Designing a minibinder against a FeoA-like domain

The starting design is an 89-residue minibinder that rests strands and loops against a largely strand-and-loop surface of its target, the ferrous iron transporter FeoA-like domain-containing protein from Pleurocapsales. Nothing here has been measured: structures and changes in binding are all model predictions.

Target: MLVQTNIKELSMGSVATVVGFDKVYGGYIGKLLAKGLTPGTTFTVLNLTLPGSEIAIMLPEKIVKLSKPEVDALCIEEIKEEEV

Starting design: DNKNKIPKLVEAFLLETEKDVKKAIKFARKLLKNAKDKKKYRVYVFEKDGDAFPLIKVVPLIEILDALDKIFKGIKDKGLKFIVVIMKN

A model of the two together, with the target as the first chain:
């Protein structure tokens, strides 16, 4: 089943996993993969606003910024403490 | 050691100016004073490299002021930019 949760709907500090990509925004999938956002990757949403970015996220070894179309292309599933 | 807990975001700082670092130091002092179990905290330091901020250092909470002092010098002397993230396990 498609899980379409937008990162903008997550609270700052939320932890999520990449589950896939939205084909409507297929032109941005390569950029997301190059940034390390492969299916199964876990990241944390930061409470930062970086210049020229829609959102900052923390990966295990770096922080990257995502533009609005990259955010729209990314399908994620939030990880909540009671489910770990 | 805390194998079943998702790390919690305590705070994150974009450190581009000396003023940014002073705010982070103020927060860090309060956290050092108030934290009951300082060993559960990790401080992640990321340094700007192009459009990303690669991780350059992970330190325990008790070293956060020393880390911020070095960041201050890097900003002042070299114009470097950082993100510091504090997590609790």

The binder's strands cover target Leu46, Leu48, Leu50, Met58 and Ile63, and its Glu11 hydrogen-bonds to target Asn47. Binder Phe53 and Leu55 form backbone hydrogen bonds with target Ile63 and Glu61, respectively. All mutations are in the binder, and each variant is compared with the parent sequence, the best design so far.

Isoleucine 6 lies against target Val15, Ile79, Lys80 and Glu81, while alanine 52 grazes target Ile63 and Val64. What follows from mutating these loop residues, isoleucine 6 to valine and alanine 52 to asparagine?

Result: Both are predicted to be tolerated. Val6 keeps only target Val15 and Glu81, suggesting that its other contacts are dispensable, and Asn52 still just skims the surface.

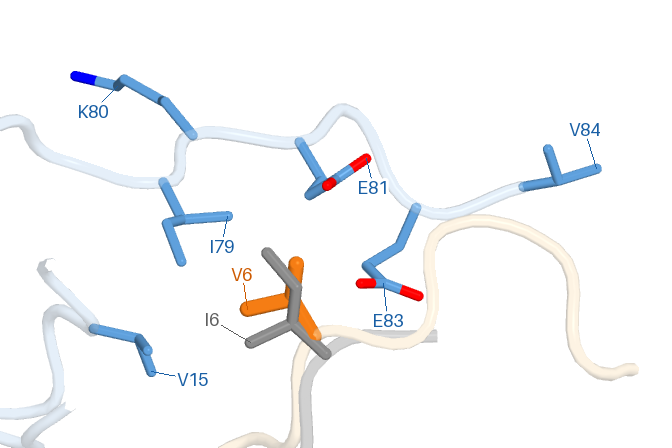
Isoleucine 6 to valine near target Val15, Ile79, Lys80 and Glu81, with old side chains gray, new ones orange and target residues blue. Only one of the repeated predictions is pictured each time, with dashes for its possible hydrogen bonds; only those that persist from model to model count as bonds in the text.

What about asparagine 4 to isoleucine, at a loop position without steady contact, together with isoleucine 6 to lysine?

Result: Predicted affinity is about unchanged. Ile4 brushes target Glu81, which is also Lys6's only remaining partner. Position 6 seems not to require a hydrophobic side chain.

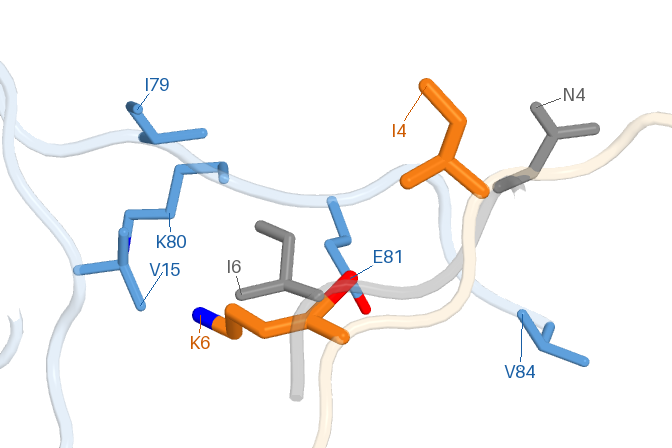
Asparagine 4 to isoleucine and isoleucine 6 to lysine near target Val15 and Glu81.

Phenylalanine 46, on the second strand, covers target Met58, Lys62 and Ile63, and leucine 55 rests on target Glu61. How do phenylalanine 46 to valine and leucine 55 to valine fare?

Result: The variant ranks level with the parent sequence. Val46 reaches only target Ile63, while Val55 preserves the packing and backbone bond. New contacts from binder Phe53 and Met87 may compensate for the lost ring.

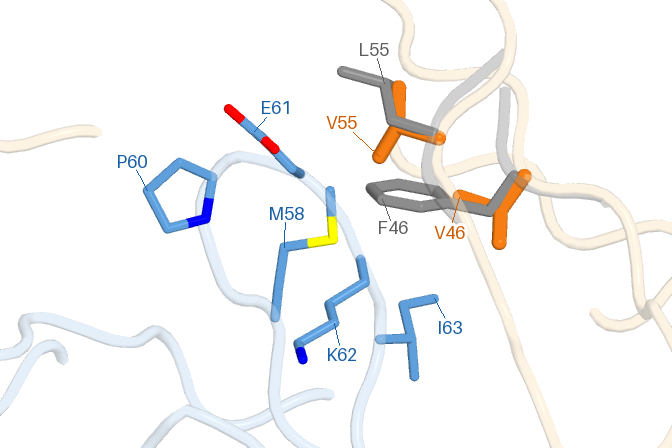
Phenylalanine 46 to valine and leucine 55 to valine near target Met58, Glu61 and Ile63.

Leucine 14 touches target Leu50, phenylalanine 53 bonds to target Ile63's backbone, and valine 85 meets target Leu46 and Met58. What happens with leucine 14 to phenylalanine, phenylalanine 53 to tyrosine and valine 85 to phenylalanine?

Result: Predicted affinity decreases sharply, and the binder cannot be placed reliably. Two new rings on the strands may crowd the interface, though no single cause is established.

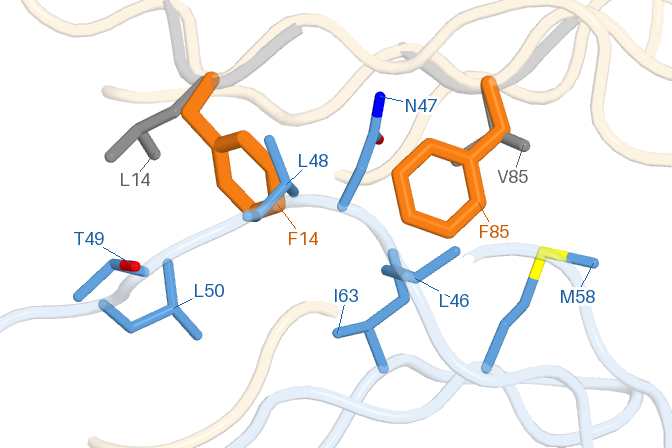
Leucine 14 to phenylalanine and valine 85 to phenylalanine, overlaid on the earlier pose near target Leu46, Leu50 and Met58.

What is the effect of threonine 17 to serine and isoleucine 25 to lysine, neither position in steady contact, plus alanine 52 to threonine beside target Val64?

Result: The ranking hardly moves. Thr52 settles against target Val64, which apparently adds little, and the other two stay off the interface.

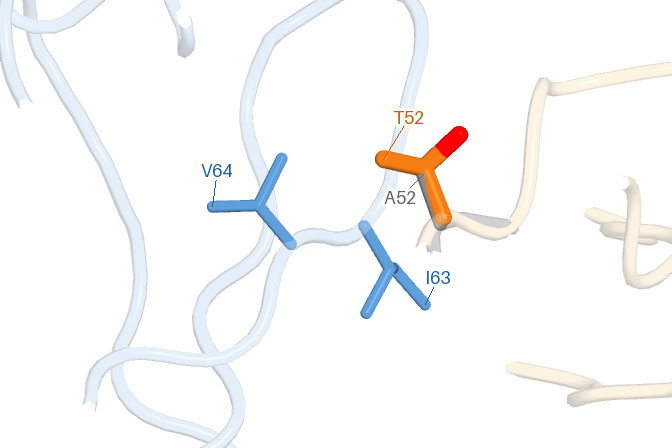
Alanine 52 to threonine near target Ile63 and Val64.

Lysine 5 has no steady partner, and alanine 52 only skims the target. How do lysine 5 to arginine and alanine 52 to glutamate compare?

Result: Predicted affinity increases, and this variant becomes the parent sequence. Glu52 lies along target Lys62 and Val64 and forms a salt bridge with Lys62. Since Arg5 makes no steady contact, the charge pair is the likelier explanation.

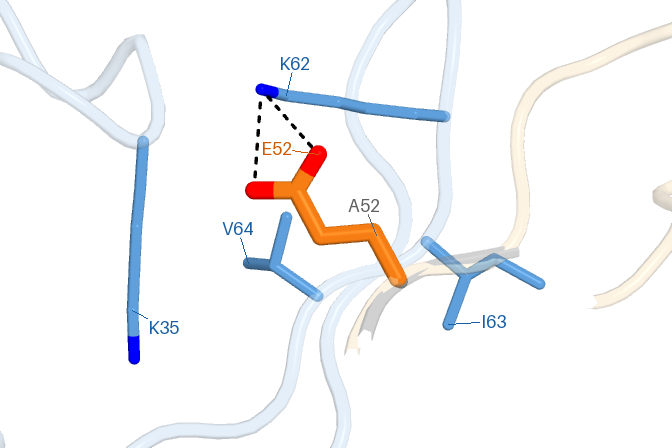
Alanine 52 to glutamate near target Lys35, Lys62 and Val64.

What comes of glutamate 52 to alanine, at that salt bridge, with leucine 55 to aspartate, beside target Glu61?

Result: The variant is predicted to bind much worse. Neither position holds a steady contact, and even the backbone bond at 55 disappears. Repulsion between Asp55 and target Glu61 probably compounds the loss of the bridge.

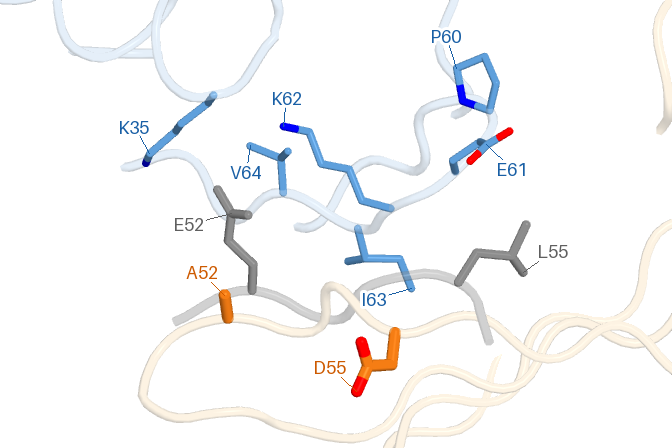
Glutamate 52 to alanine and leucine 55 to aspartate near target Glu61 and Lys62.

Isoleucine 83, on the fourth strand, contacts target Leu48 and Ile63. What does isoleucine 83 to asparagine do alongside glutamate 52 to valine, next to target Lys62?

Result: The pair ranks lower. Val52 retains only target Val64, and Asn83 only target Ile63. Binder Ala12 and Leu14 also lose their contacts. Both the missing charge and a polar amide on a hydrophobic patch could contribute.

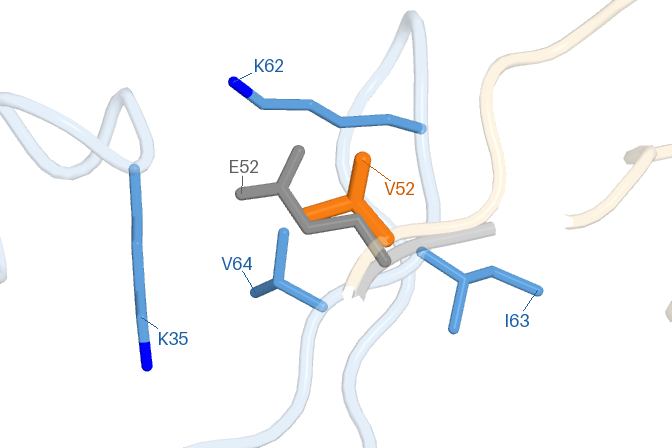
Glutamate 52 to valine near target Lys62 and Val64.

Isoleucine 6 now touches target Val15 and Ile79, and glutamate 52 pairs with target Lys62. How do isoleucine 6 to phenylalanine and glutamate 52 to phenylalanine fare?

Result: Predicted affinity is lower. Phe6 keeps the same partners, while Phe52 leans on target Lys62 without offering an opposite charge, the more likely cost.

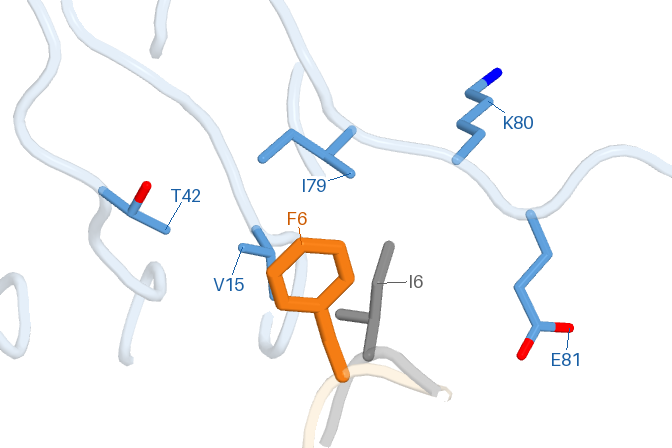
Isoleucine 6 to phenylalanine near target Val15 and Ile79.

Alanine 12, on the first strand, touches target Leu48, and phenylalanine 53 bonds to target Ile63's backbone. What about alanine 12 to serine with phenylalanine 53 to tyrosine?

Result: The combination is predicted to be advantageous and is carried forward. The existing contacts survive, Ser12 adds a hydrogen bond to target Asn47, and Tyr53 reaches target Leu50. Either could explain the gain. Tyr53 is evidently acceptable here, which points toward Phe14 or Phe85 in the earlier setback.

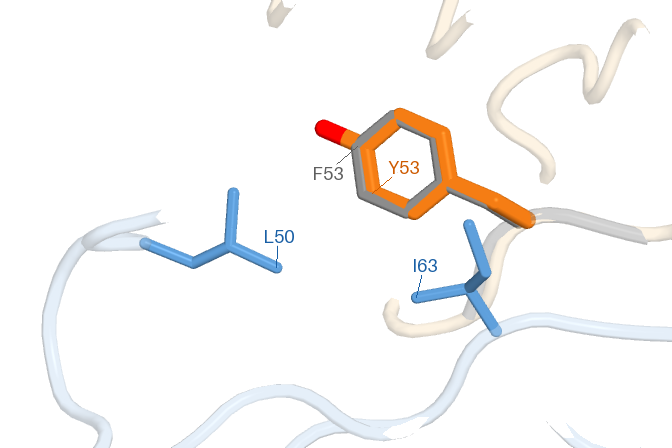
Phenylalanine 53 to tyrosine near target Leu50 and Ile63.

Arginine 5 grazes target Glu81, glutamate 52 engages target Lys62 and Val64, and methionine 87 touches target Met58. What follows from arginine 5 to alanine, glutamate 52 to aspartate and methionine 87 to arginine?

Result: Predicted affinity decreases. Ala5 loses contact, while Arg87 keeps target Met58 and hydrogen-bonds to target Thr44. Asp52 retains the salt bridge without the packing, so side-chain length may matter as well as charge.

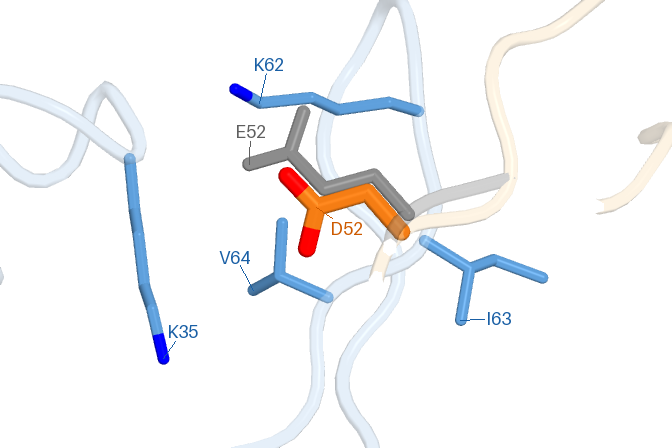
Glutamate 52 to aspartate near target Lys62 and Val64.

Asparagine 2 has no steady contact, serine 12 meets target Asn47 and Leu48, and tyrosine 53 meets target Leu50 and Ile63. What happens with asparagine 2 to alanine, serine 12 to tyrosine and tyrosine 53 to asparagine?

Result: The variant ranks far lower. Tyr12 lies on target Met12 and Leu46 instead, and both it and binder Glu11 lack the bonds to target Asn47. Asn53 holds target Ile63 but loses Leu50. A bulky residue at 12 may displace the first strand.

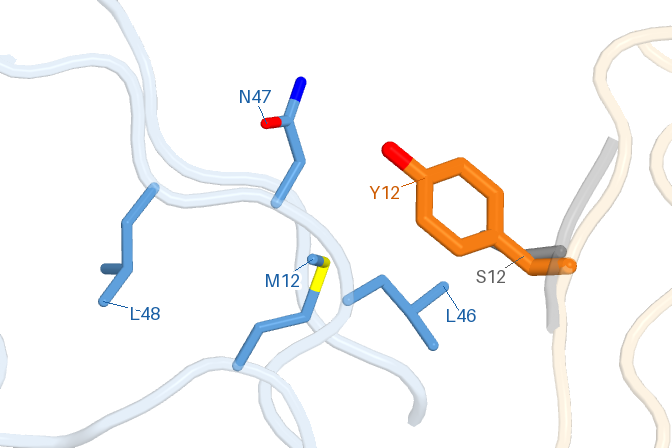
Serine 12 to tyrosine near target Met12, Leu46, Asn47 and Leu48.

In the loop facing target Lys62, Val64, Leu50 and Ile63, what is the effect of glutamate 52 to aspartate with tyrosine 53 to histidine?

Result: These mutations are predicted to be damaging. Asp52 makes no steady contact this time, suggesting that its shorter reach is unreliable. His53 keeps the backbone bond but trades packing on target Leu50 for Ile63 and Lys65.

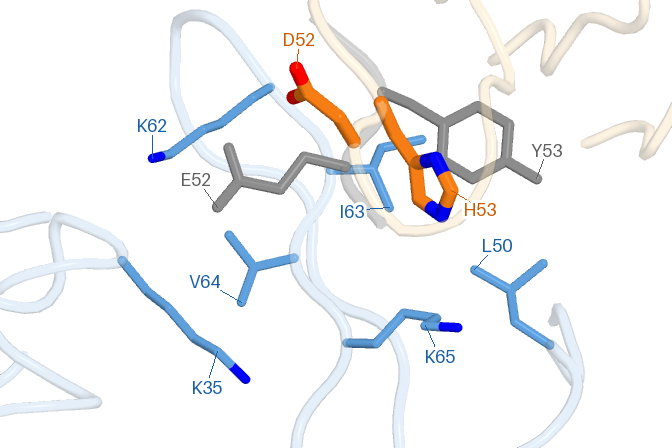
Glutamate 52 to aspartate and tyrosine 53 to histidine near target Leu50, Lys62, Ile63 and Lys65.

Serine 12 bonds to target Asn47, phenylalanine 46 covers target Met58, Lys62 and Ile63, and proline 54 brushes target Glu61 and Lys62. How do serine 12 to histidine, phenylalanine 46 to valine and proline 54 to valine fare?

Result: Predicted affinity is much lower, with no dependable binding arrangement. Val46 was tolerated in another combination, so suspicion falls on bulk at 12 or the loss of a loop-stiffening proline.

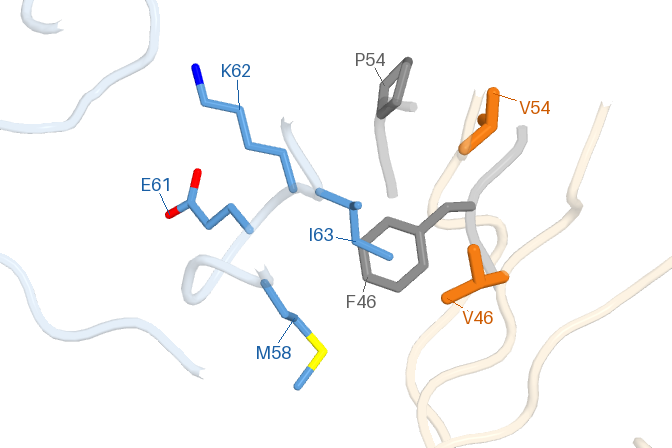
Phenylalanine 46 to valine and proline 54 to valine near target Met58, Glu61 and Lys62.

Serine 12 and glutamate 52 engage target Asn47 and Lys62, respectively, while lysine 48 has no steady partner. What about serine 12 to alanine, lysine 48 to glycine and glutamate 52 to alanine?

Result: The variant is predicted to bind worse. The hydrogen bond and salt bridge both vanish, a plausible cause, although Gly48 could also loosen its loop.

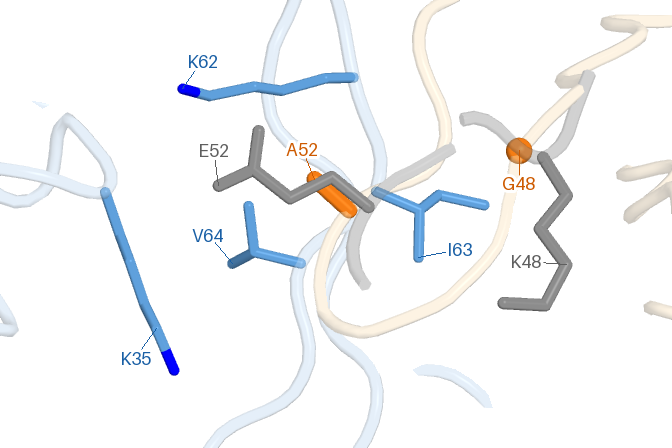
Lysine 48 to glycine and glutamate 52 to alanine near target Lys62 and Val64.

Isoleucine 6 spans target Val15, Ile79, Lys80 and Glu81, with a backbone bond to Glu81, and leucine 9 contacts target Gly13 and Leu46. What do isoleucine 6 to leucine and leucine 9 to lysine bring?

Result: They rank lower. Leu6 retains only packing on target Ile79 and Glu81, and binder Glu11 loses target Asn47. Lys9 keeps its partners, but as position 6 has been forgiving, charge beside target Leu46 is the stronger suspect.

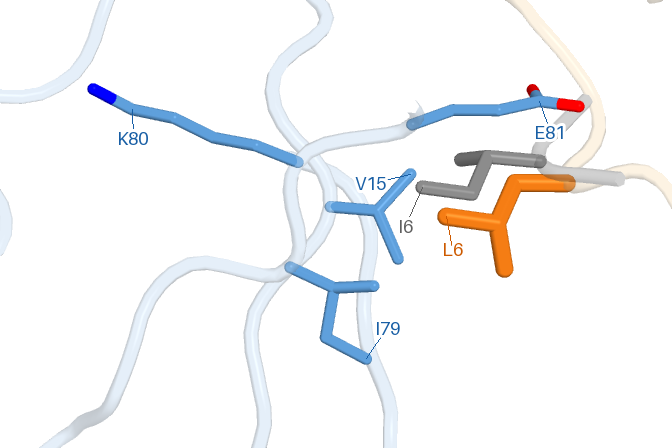
Isoleucine 6 to leucine near target Val15, Ile79 and Glu81.

Isoleucine 83 currently touches target Leu48, Leu50 and Ile63. What comes of isoleucine 83 to methionine, with aspartate 1 to glycine and isoleucine 71 to valine, both away from the interface?

Result: Predicted affinity is higher, giving a new parent sequence. Met83 keeps target Leu48 and Ile63, and binder Ser12 gains a backbone bond to target Asn47, but positions 14 and 83 both lose target Leu50. Flexible methionine may let the strands settle, though the contacts do not clearly explain the gain.

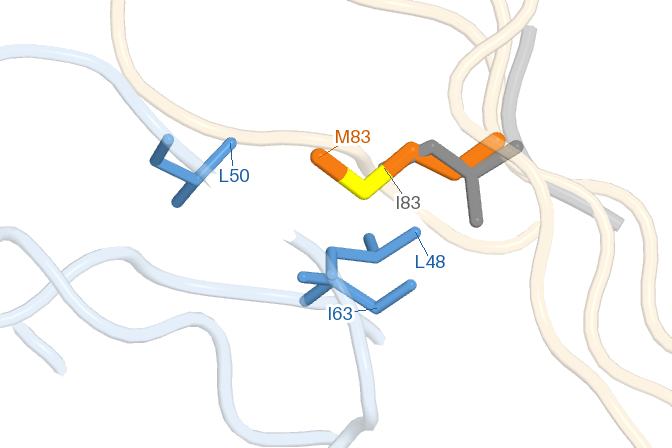
Isoleucine 83 to methionine near target Leu48, Leu50 and Ile63.

Glutamate 11 bonds to target Asn47, phenylalanine 46 covers target Met58, Lys62 and Ile63, and glutamate 52 pairs with target Lys62. How do glutamate 11 to glutamine, phenylalanine 46 to tyrosine and glutamate 52 to isoleucine compare?

Result: The combination is predicted to be highly damaging. Tyr46 keeps its partners, but Ile52 touches only target Val64, and neither Gln11 nor binder Ser12 bonds to target Asn47. Losing both polar anchors probably explains much of the drop.

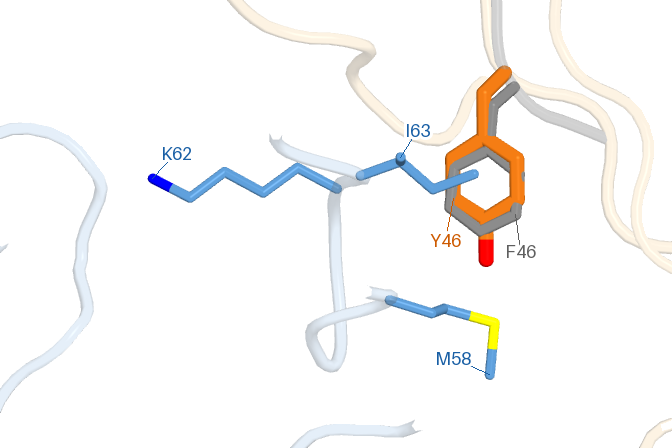
Phenylalanine 46 to tyrosine near target Met58, Lys62 and Ile63.

The best design carries Gly1, Arg5, Ser12, Glu52, Tyr53, Val71 and Met83. It ranks far higher than the start, and its interface is predicted with confidence.

Final design: GNKNRIPKLVESFLLETEKDVKKAIKFARKLLKNAKDKKKYRVYVFEKDGDEYPLIKVVPLIEILDALDKVFKGIKDKGLKFMVVIMKN

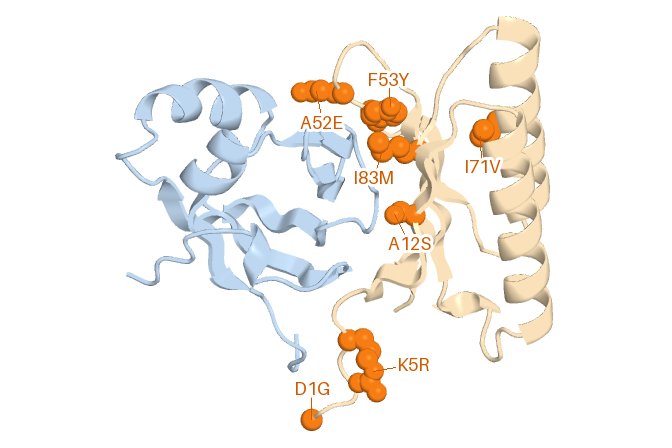
The final complex, with the target pale blue, the binder pale orange and side chains that differ from the start as orange spheres.

The predictions favor two polar anchors: binder Glu11 and a small Ser12 at target Asn47, and Glu52 reaching target Lys62. They also favor hydrophobic side chains at binder positions 9, 46, 83 and 85, covering target Leu46, Leu48, Met58 and Ile63, with Met87 alongside. Binder Tyr53 and an uncharged leucine or valine at 55 support the backbone bonds to target Ile63 and Glu61, while position 6 is comparatively permissive.

Because the mutations came in groups, individual effects remain inferences. With that caution, the predictions argue against bulk at 12, new rings at 14 and 85 together, lysine at 9, asparagine at 83, an acid at 55, and shortening or neutralizing Glu52.